The surface we're looking at belongs to a STAS/SEC14 domain-containing protein from Fulvivirga. It is a patch where helices and strands meet, bordered by loops, and the binder covering it was a helical minibinder of 79 residues.

Here is the target: MMSNLIRLHETENGSFDYDPQIPCIISSGEGLMFIDDFRKFMECSLELIYEKIKENGEFGLLVDTRYMEVIGHNDEVGMGNDWKVKAYEAGLRFVAFILPDNIFTLMNIEEYSLQSGDKGTLIIEHFDDMESARNWLKEVI

And here is the starting binder: SLEMLRAMTEEDLEAYLRRLYRKLALSKFINSLFEPVPEDVKGKSSERERIMFERLKEVIVALKEMIRQAEERLAEVRS

Computed backbone of the complex, before any changes:
Amino acid sequence: MMSNLIRLHETENGSFDYDPQIPCIISSGEGLMFIDDFRKFMECSLELIYEKIKENGEFGLLVDTRYMEVIGHNDEVGMGNDWKVKAYEAGLRFVAFILPDNIFTLMNIEEYSLQSGDKGTLIIEHFDDMESARNWLKEVI
Amino acid sequence: SLEMLRAMTEEDLEAYLRRLYRKLALSKFINSLFEPVPEDVKGKSSERERIMFERLKEVIVALKEMIRQAEERLAEVRS
């Protein structure tokens, strides 16, 4: 079933759409990014999420990384942790990452699982396709 | 595999390495999202996220080895 997405924002590094049926923001990264560009992309996601959660309450985030080409320092410590703390404080509880197939396979993931959130945690799950990620968000939100 | 790498041209190896570097950078970032948070903040990692943290570290090790092999082969082709 095709969703009616609403474009919220667009940059040279990707686009941010609102899917009211889940509801969630879909942050789609595209093309060549240095790691600082990816940081800014994720921070933009947080700004959009903050506004939507204030308006609507329960809300999810879907990050599509399949078409990103990330280049840069791989030594930055704490960036993801800092992002996760800010996301939780903004009210986000569920994040779906769509990964390129070969990264997903290398993780040797035993199964997708639907999770009810543990209280006090941000739940991040990973997938190799859009439909699975969307379905998971629909189930947990 | 070494067999796959030996069949690649210089251009193939360069493209393959670019893809591996991209995967490594993304894997490191995703791994950092599962890193344990300080106990005095909300959003503590769940047991599942701790397990994913360890598995992503294994992926990162594998990618680094694949990169090492491809870089060694590229150097051979260029010599």

Every structure and every change in binding came from computer prediction, with nothing measured at the bench. Each variant was compared with its parent, the best design up to that point. Substitutions were always in the binder, and their contact partners in the target.

## L24→R

We begin in the binder's second helix, with L24→R. The starting design had no reliable placement on the target, so its contacts were unknown. This substitution was predicted to leave it binding less tightly. The variant couldn't be placed either, and was set aside.

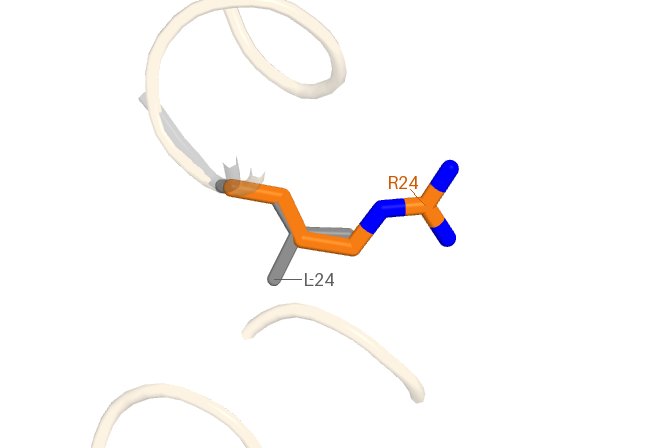
L24→R, with the old binder overlaid on the new pose and no target residue near enough to draw; close-ups show old side chains in gray, new ones in orange and target residues in blue. Each close-up shows one of several predicted models, with close polar atoms joined by dashes; the text counts only contacts that most of the models share.

## F34→Q

At the end of that helix, F34→Q traded an aromatic ring for an amide. The predicted outcome was a loss of affinity, with no trustworthy contacts to explain it.

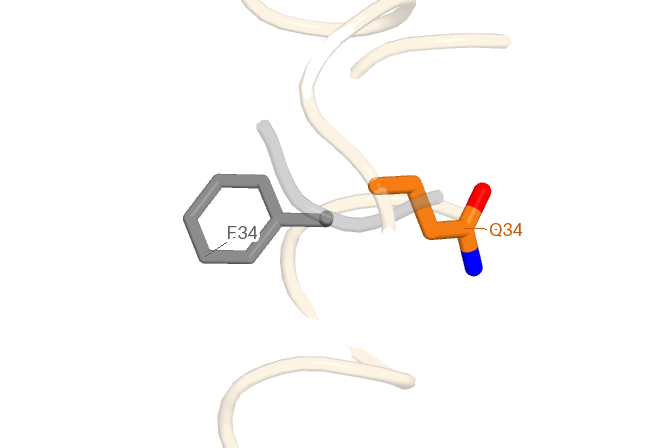
F34→Q, with no target residue near enough to draw.

## E49→W

In the third helix, E49→W replaced an acid with a bulky aromatic. The modelled hold on the target loosened, and the binder's position stayed uncertain.

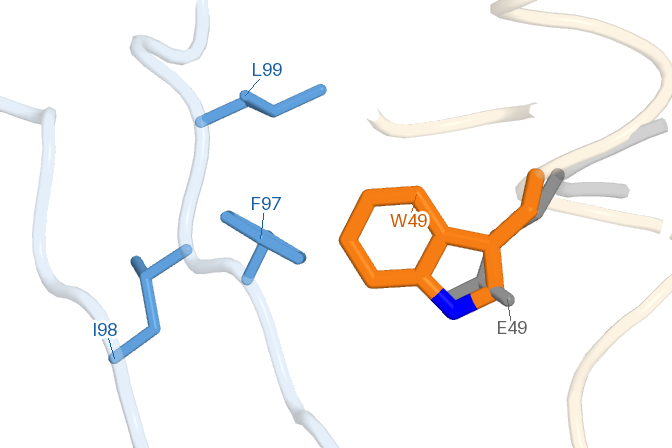
E49→W, with target residues F97, I98 and L99.

## L26→S

Back in the second helix, L26→S made a hydrophobic side chain small and polar. The variant was expected to bind less tightly. Lost nonpolar surface may have mattered, but no dependable pose backed that up.

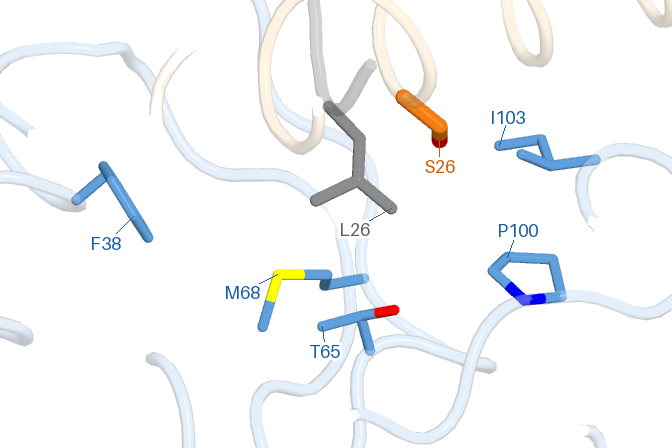
L26→S, with target residues including F38, P100 and I103.

## F34→R

F34→R put a positive charge at the end of the second helix. Computed affinity fell, again without a settled pose. Both polar replacements had now fared worse, hinting that this position suited something hydrophobic.

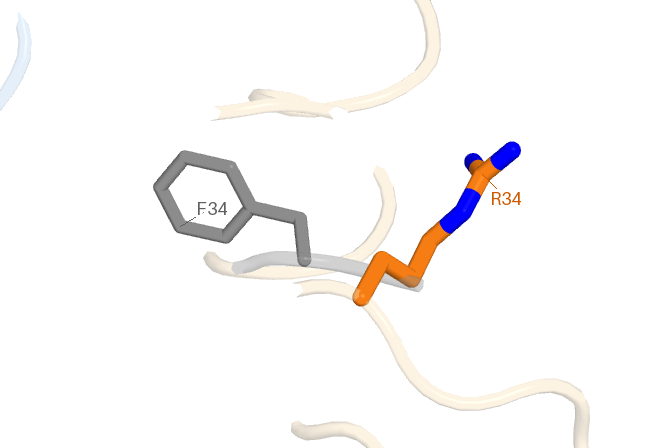
F34→R, with no target residue within drawing range.

## F29→R

F29→R exchanged the same helix's other phenylalanine for arginine. The predicted hold was looser. The docking was too uncertain to say why, and the starting design remained the parent.

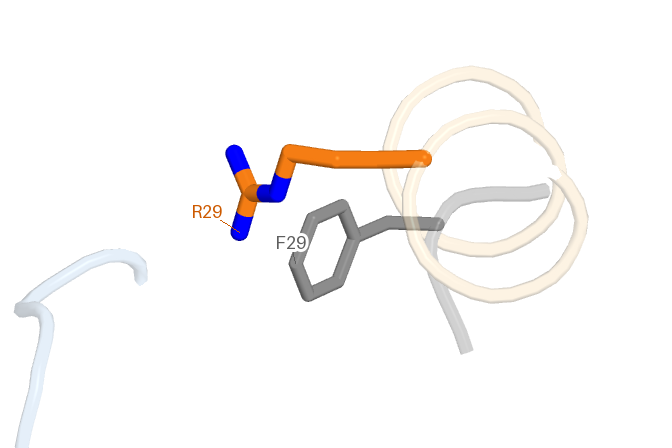
F29→R, with no target residue close enough to show.

## K23→D

K23→D reversed a charge in the second helix, at a lysine with no known partners. The binder was predicted to bind far more tightly, and this variant became the parent. Now we had a pose to read: D23 hydrogen-bonded to the target's N102 and rested against I103. A short carboxylate is a good acceptor for an asparagine amide, so it plausibly suited this target helix better than a long, positive lysine.

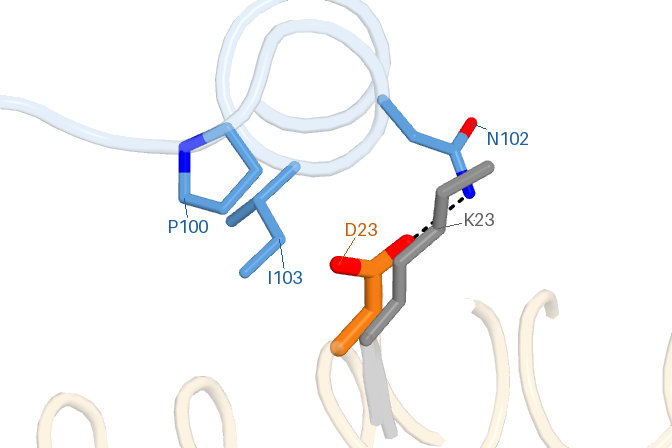
K23→D, with target residues P100, N102 and I103.

## I30→M

Next came I30→M, where the second helix lay against the target's L99. The predicted outcome was a large gain of affinity, and the substitution was kept. Methionine touched both F97 and L99, probably because its flexible, unbranched chain could settle along that hydrophobic strand. Nearby, the binder's F29 picked up W83, although its F34 lost H126.

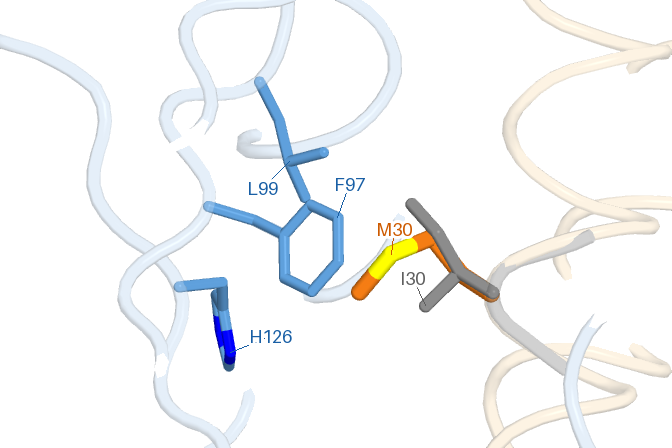
I30→M, with target residues F97, L99 and H126.

## L33→Y

L33→Y altered a second-helix leucine nestled among the target's G80, W83, F97 and I124. The modelled hold was about the same, so the parent stayed. The pose shifted, however: tyrosine lay against F38, M79 and G80, while the binder's R22 and L26 lost contacts. Gains and losses may have cancelled.

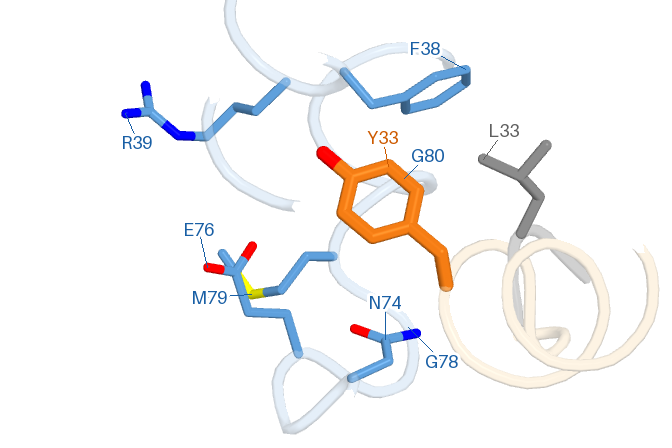
L33→Y, with the old binder overlaid on the new pose and target residues including F38, M79 and G80.

## R48→F

R48→F removed a third-helix arginine that formed a salt bridge with the target's E125 and a hydrogen bond to the I124 backbone. This left the binder with weaker predicted binding. Phenylalanine leaned on Q115 instead, which presumably couldn't repay the loss of two polar links to the strand.

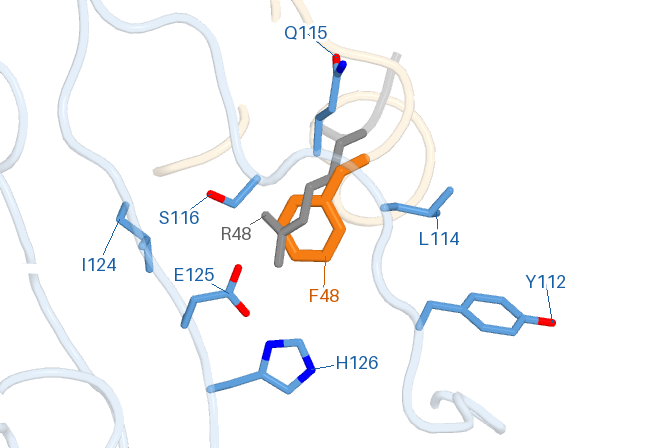
R48→F, with target residues including Q115, I124 and E125.

## S32→N and G43→Y

Two substitutions came together here, S32→N in the second helix and G43→Y in the following loop. The serine had touched the target's G78 and hydrogen-bonded to the G80 and N81 backbone; the glycine had no consistent partner. For the pair, the prediction was a gain of affinity, and both were carried forward.

N32 hydrogen-bonded along the backbone of M79, G80 and N81. Y43 lay among K84, V85, Y88, T121 and L122, with hydrogen bonds to the last two. The amide's extra bonding, the ring's added surface, or both could have been responsible.

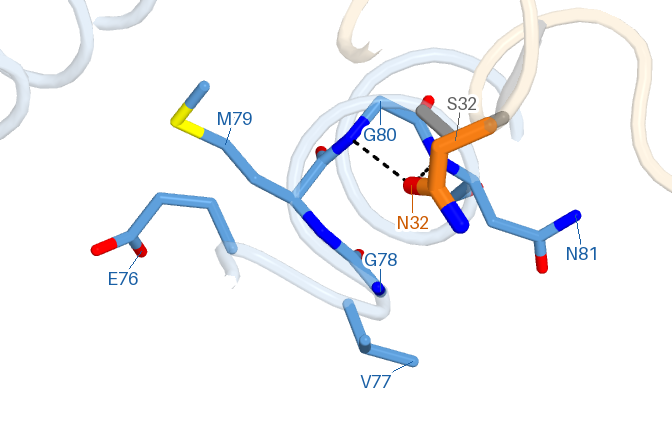
S32→N, with target residues including M79, G80 and N81.

## V59→A

V59→A trimmed a third-helix valine that sat against the target's L106 and M107. The computed hold loosened. Alanine reached only L106, and the binder's R55 lost contacts too, suggesting that a methyl group was too small to cover this hydrophobic spot.

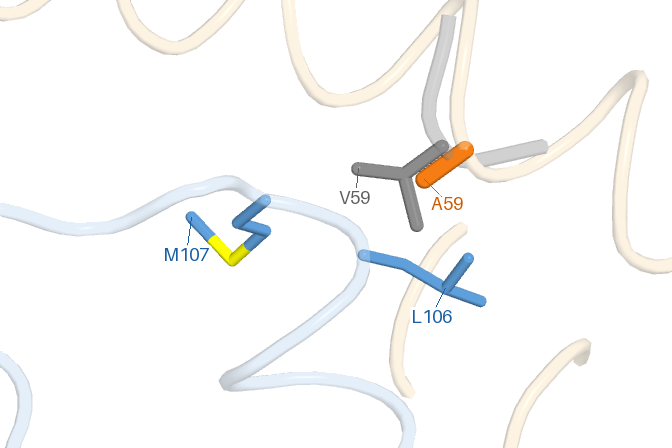
V59→A, with target residues L106 and M107.

## L56→W

One turn earlier, L56→W enlarged a residue that touched only the target's M107. The variant was predicted to bind more tightly and became the parent. Tryptophan spanned L99, I103, M107 and H126, and hydrogen-bonded to that histidine. Its broad ring, which carries a hydrogen-bond donor, seemed well matched to a greasy patch with a polar edge.

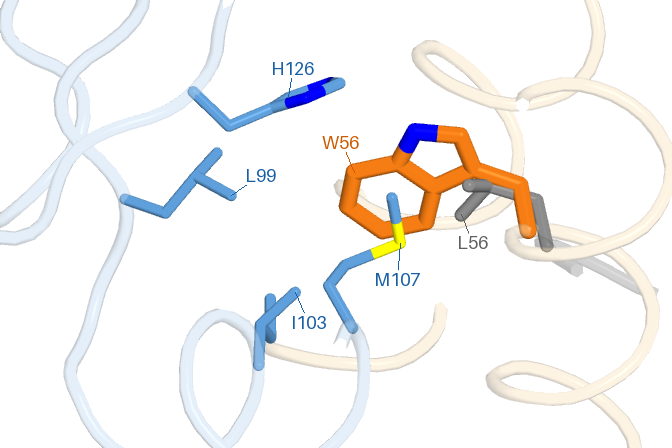
L56→W, with target residues L99, I103, M107 and H126.

## K28→H

K28→H changed a second-helix lysine that only grazed the target's N74. Predicted affinity was essentially unchanged, and the parent stood. Histidine made the same glancing contact, so neither side chain appeared to contribute much.

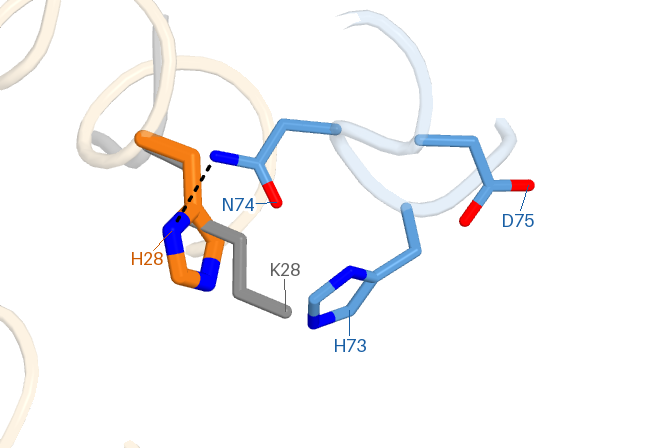
K28→H, with target residues H73, N74 and D75.

## E35→K

In the binder's loop, E35→K flipped the charge of a residue whose backbone hydrogen-bonded to the target's N81 and K84. The modelled hold was neither noticeably tighter nor looser. Both bonds survived, presumably because they didn't need the side chain.

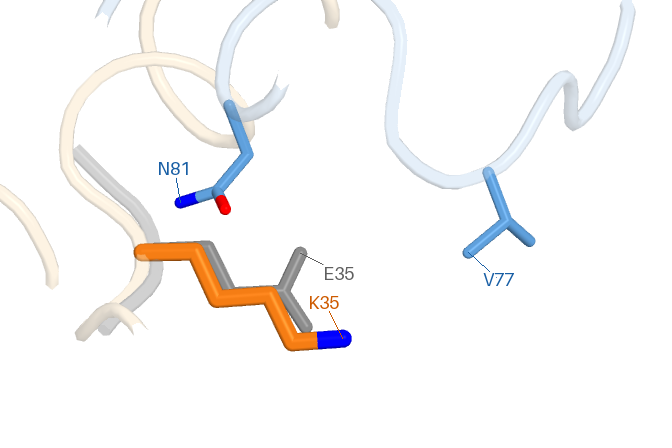
E35→K, with target residues V77 and N81.

## E35→Q

E35→Q gave that same backbone-bonded position a neutral amide. The binder was expected to bind about as tightly as before, and glutamate stayed. The bonds to N81 and K84 persisted again, so charge here appeared to matter little.

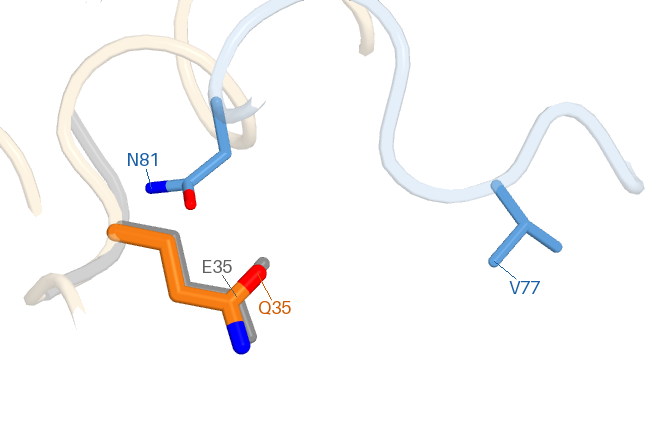
E35→Q, with target residues V77 and N81.

## L33→F and E49→Y

This variant combined L33→F with E49→Y. The leucine sat among the target's G80, W83, K84, F97 and I124, while the glutamate formed a salt bridge with K84 and hydrogen-bonded to T121. The predicted result was a loss of affinity.

F33 kept most of leucine's neighbours, and Y49 lay against K84, T121, L122 and I124. But the salt bridge was gone, and the binder's F29 lost G80 and F97. Either the missing charge or crowding by the new phenylalanine could have been the cost.

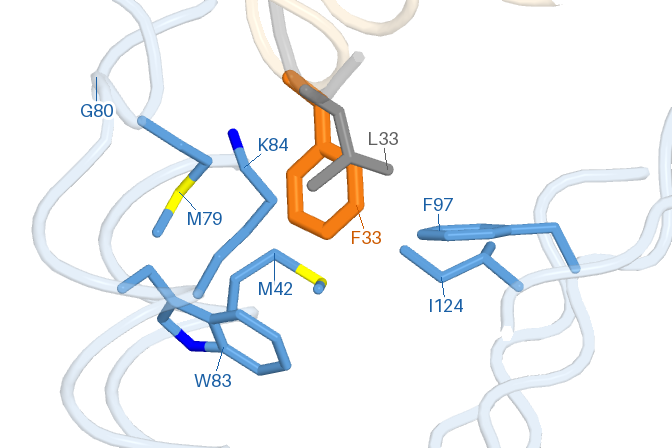
L33→F, with target residues including W83, K84, F97 and I124.

## M30→V and V59→F

M30→V shortened the methionine resting on the target's F97, while V59→F enlarged the valine on L106 and M107. The computed hold became far looser. V30 lost F97 and merely brushed H126; F59 added I103, which the binder's L26 no longer touched. A gap at one position and excess bulk at the other were both plausible, but the pair couldn't separate them.

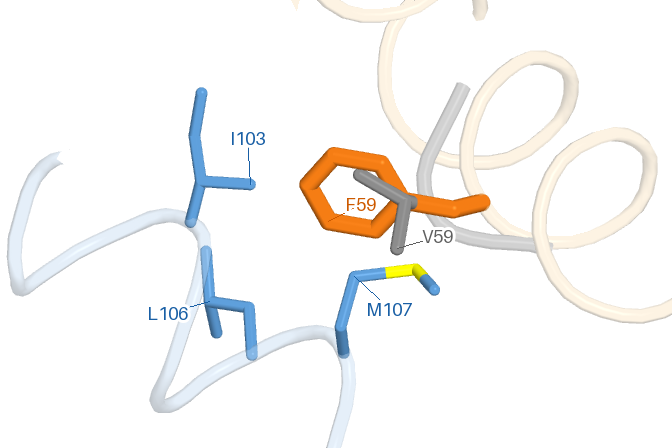
V59→F, with target residues I103, L106 and M107.

## Y43→Q

Y43→Q replaced the loop tyrosine lying among the target's K84, V85, Y88, T121 and L122. Predicted binding stayed about as tight, and the parent was retained. Glutamine touched only Y88, so tyrosine's extensive contacts were apparently dispensable, or offset by small gains elsewhere. That hinted at N32 as the source of the earlier paired gain, though S32→N was never tested alone.

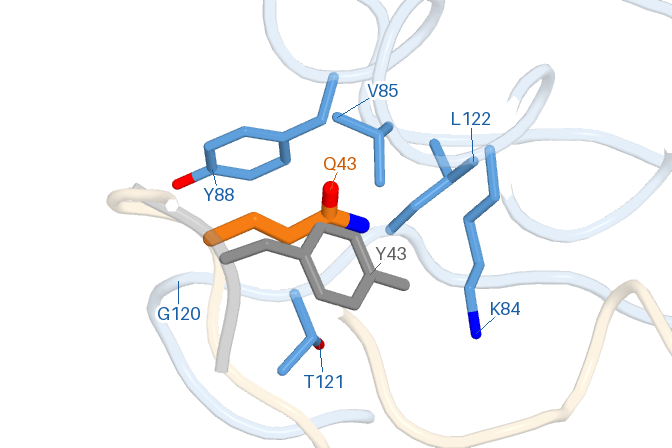
Y43→Q, with target residues including K84, Y88 and T121.

## The design and its target

The best design overall carried K23→D, I30→M, S32→N, G43→Y and L56→W. It had a confidently modelled interface and far better predicted binding than the start.

Here is its sequence: SLEMLRAMTEEDLEAYLRRLYRDLALSKFMNNLFEPVPEDVKYKSSERERIMFERWKEVIVALKEMIRQAEERLAEVRS

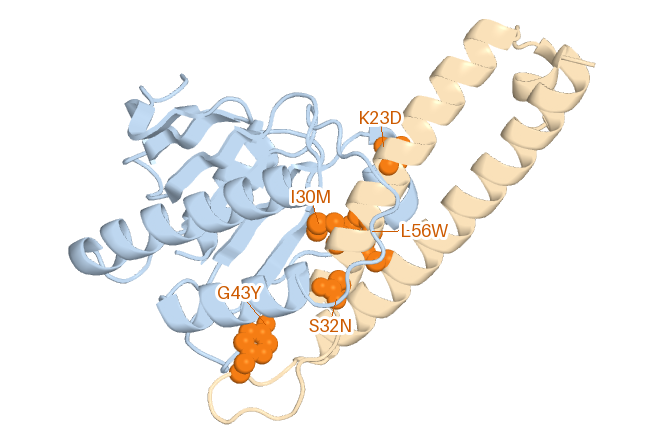
The final complex, with the target in pale blue, the binder in pale orange and side chains that differ from the start as orange spheres.

So what did this target want? The predictions favored a hydrophobic centre built from two binder helices. In the second helix, F29, a flexible M30 and L33 gathered around the target's F97, flanked by the binder's L26 and F34. In the third, a broad W56 and a medium-sized V59 together covered the target's I103, L106 and M107.

Around that centre, they favored well-matched polar groups: aspartate at binder position 23 for the target's N102, arginine at 48 for E125 and, less certainly, glutamate at 49 for K84 and asparagine at 32 for the backbone around G80. Binder positions 28, 35 and 43 tolerated the alternatives tried.

They argued against polar replacements for the binder's L24, L26, F29 and F34, though that evidence came without reliable poses. They also disfavored aromatics in place of the salt-bridging residues, alanine at 59, and shortening 30 while enlarging 59. Extra contacts alone were no guarantee of tighter predicted binding.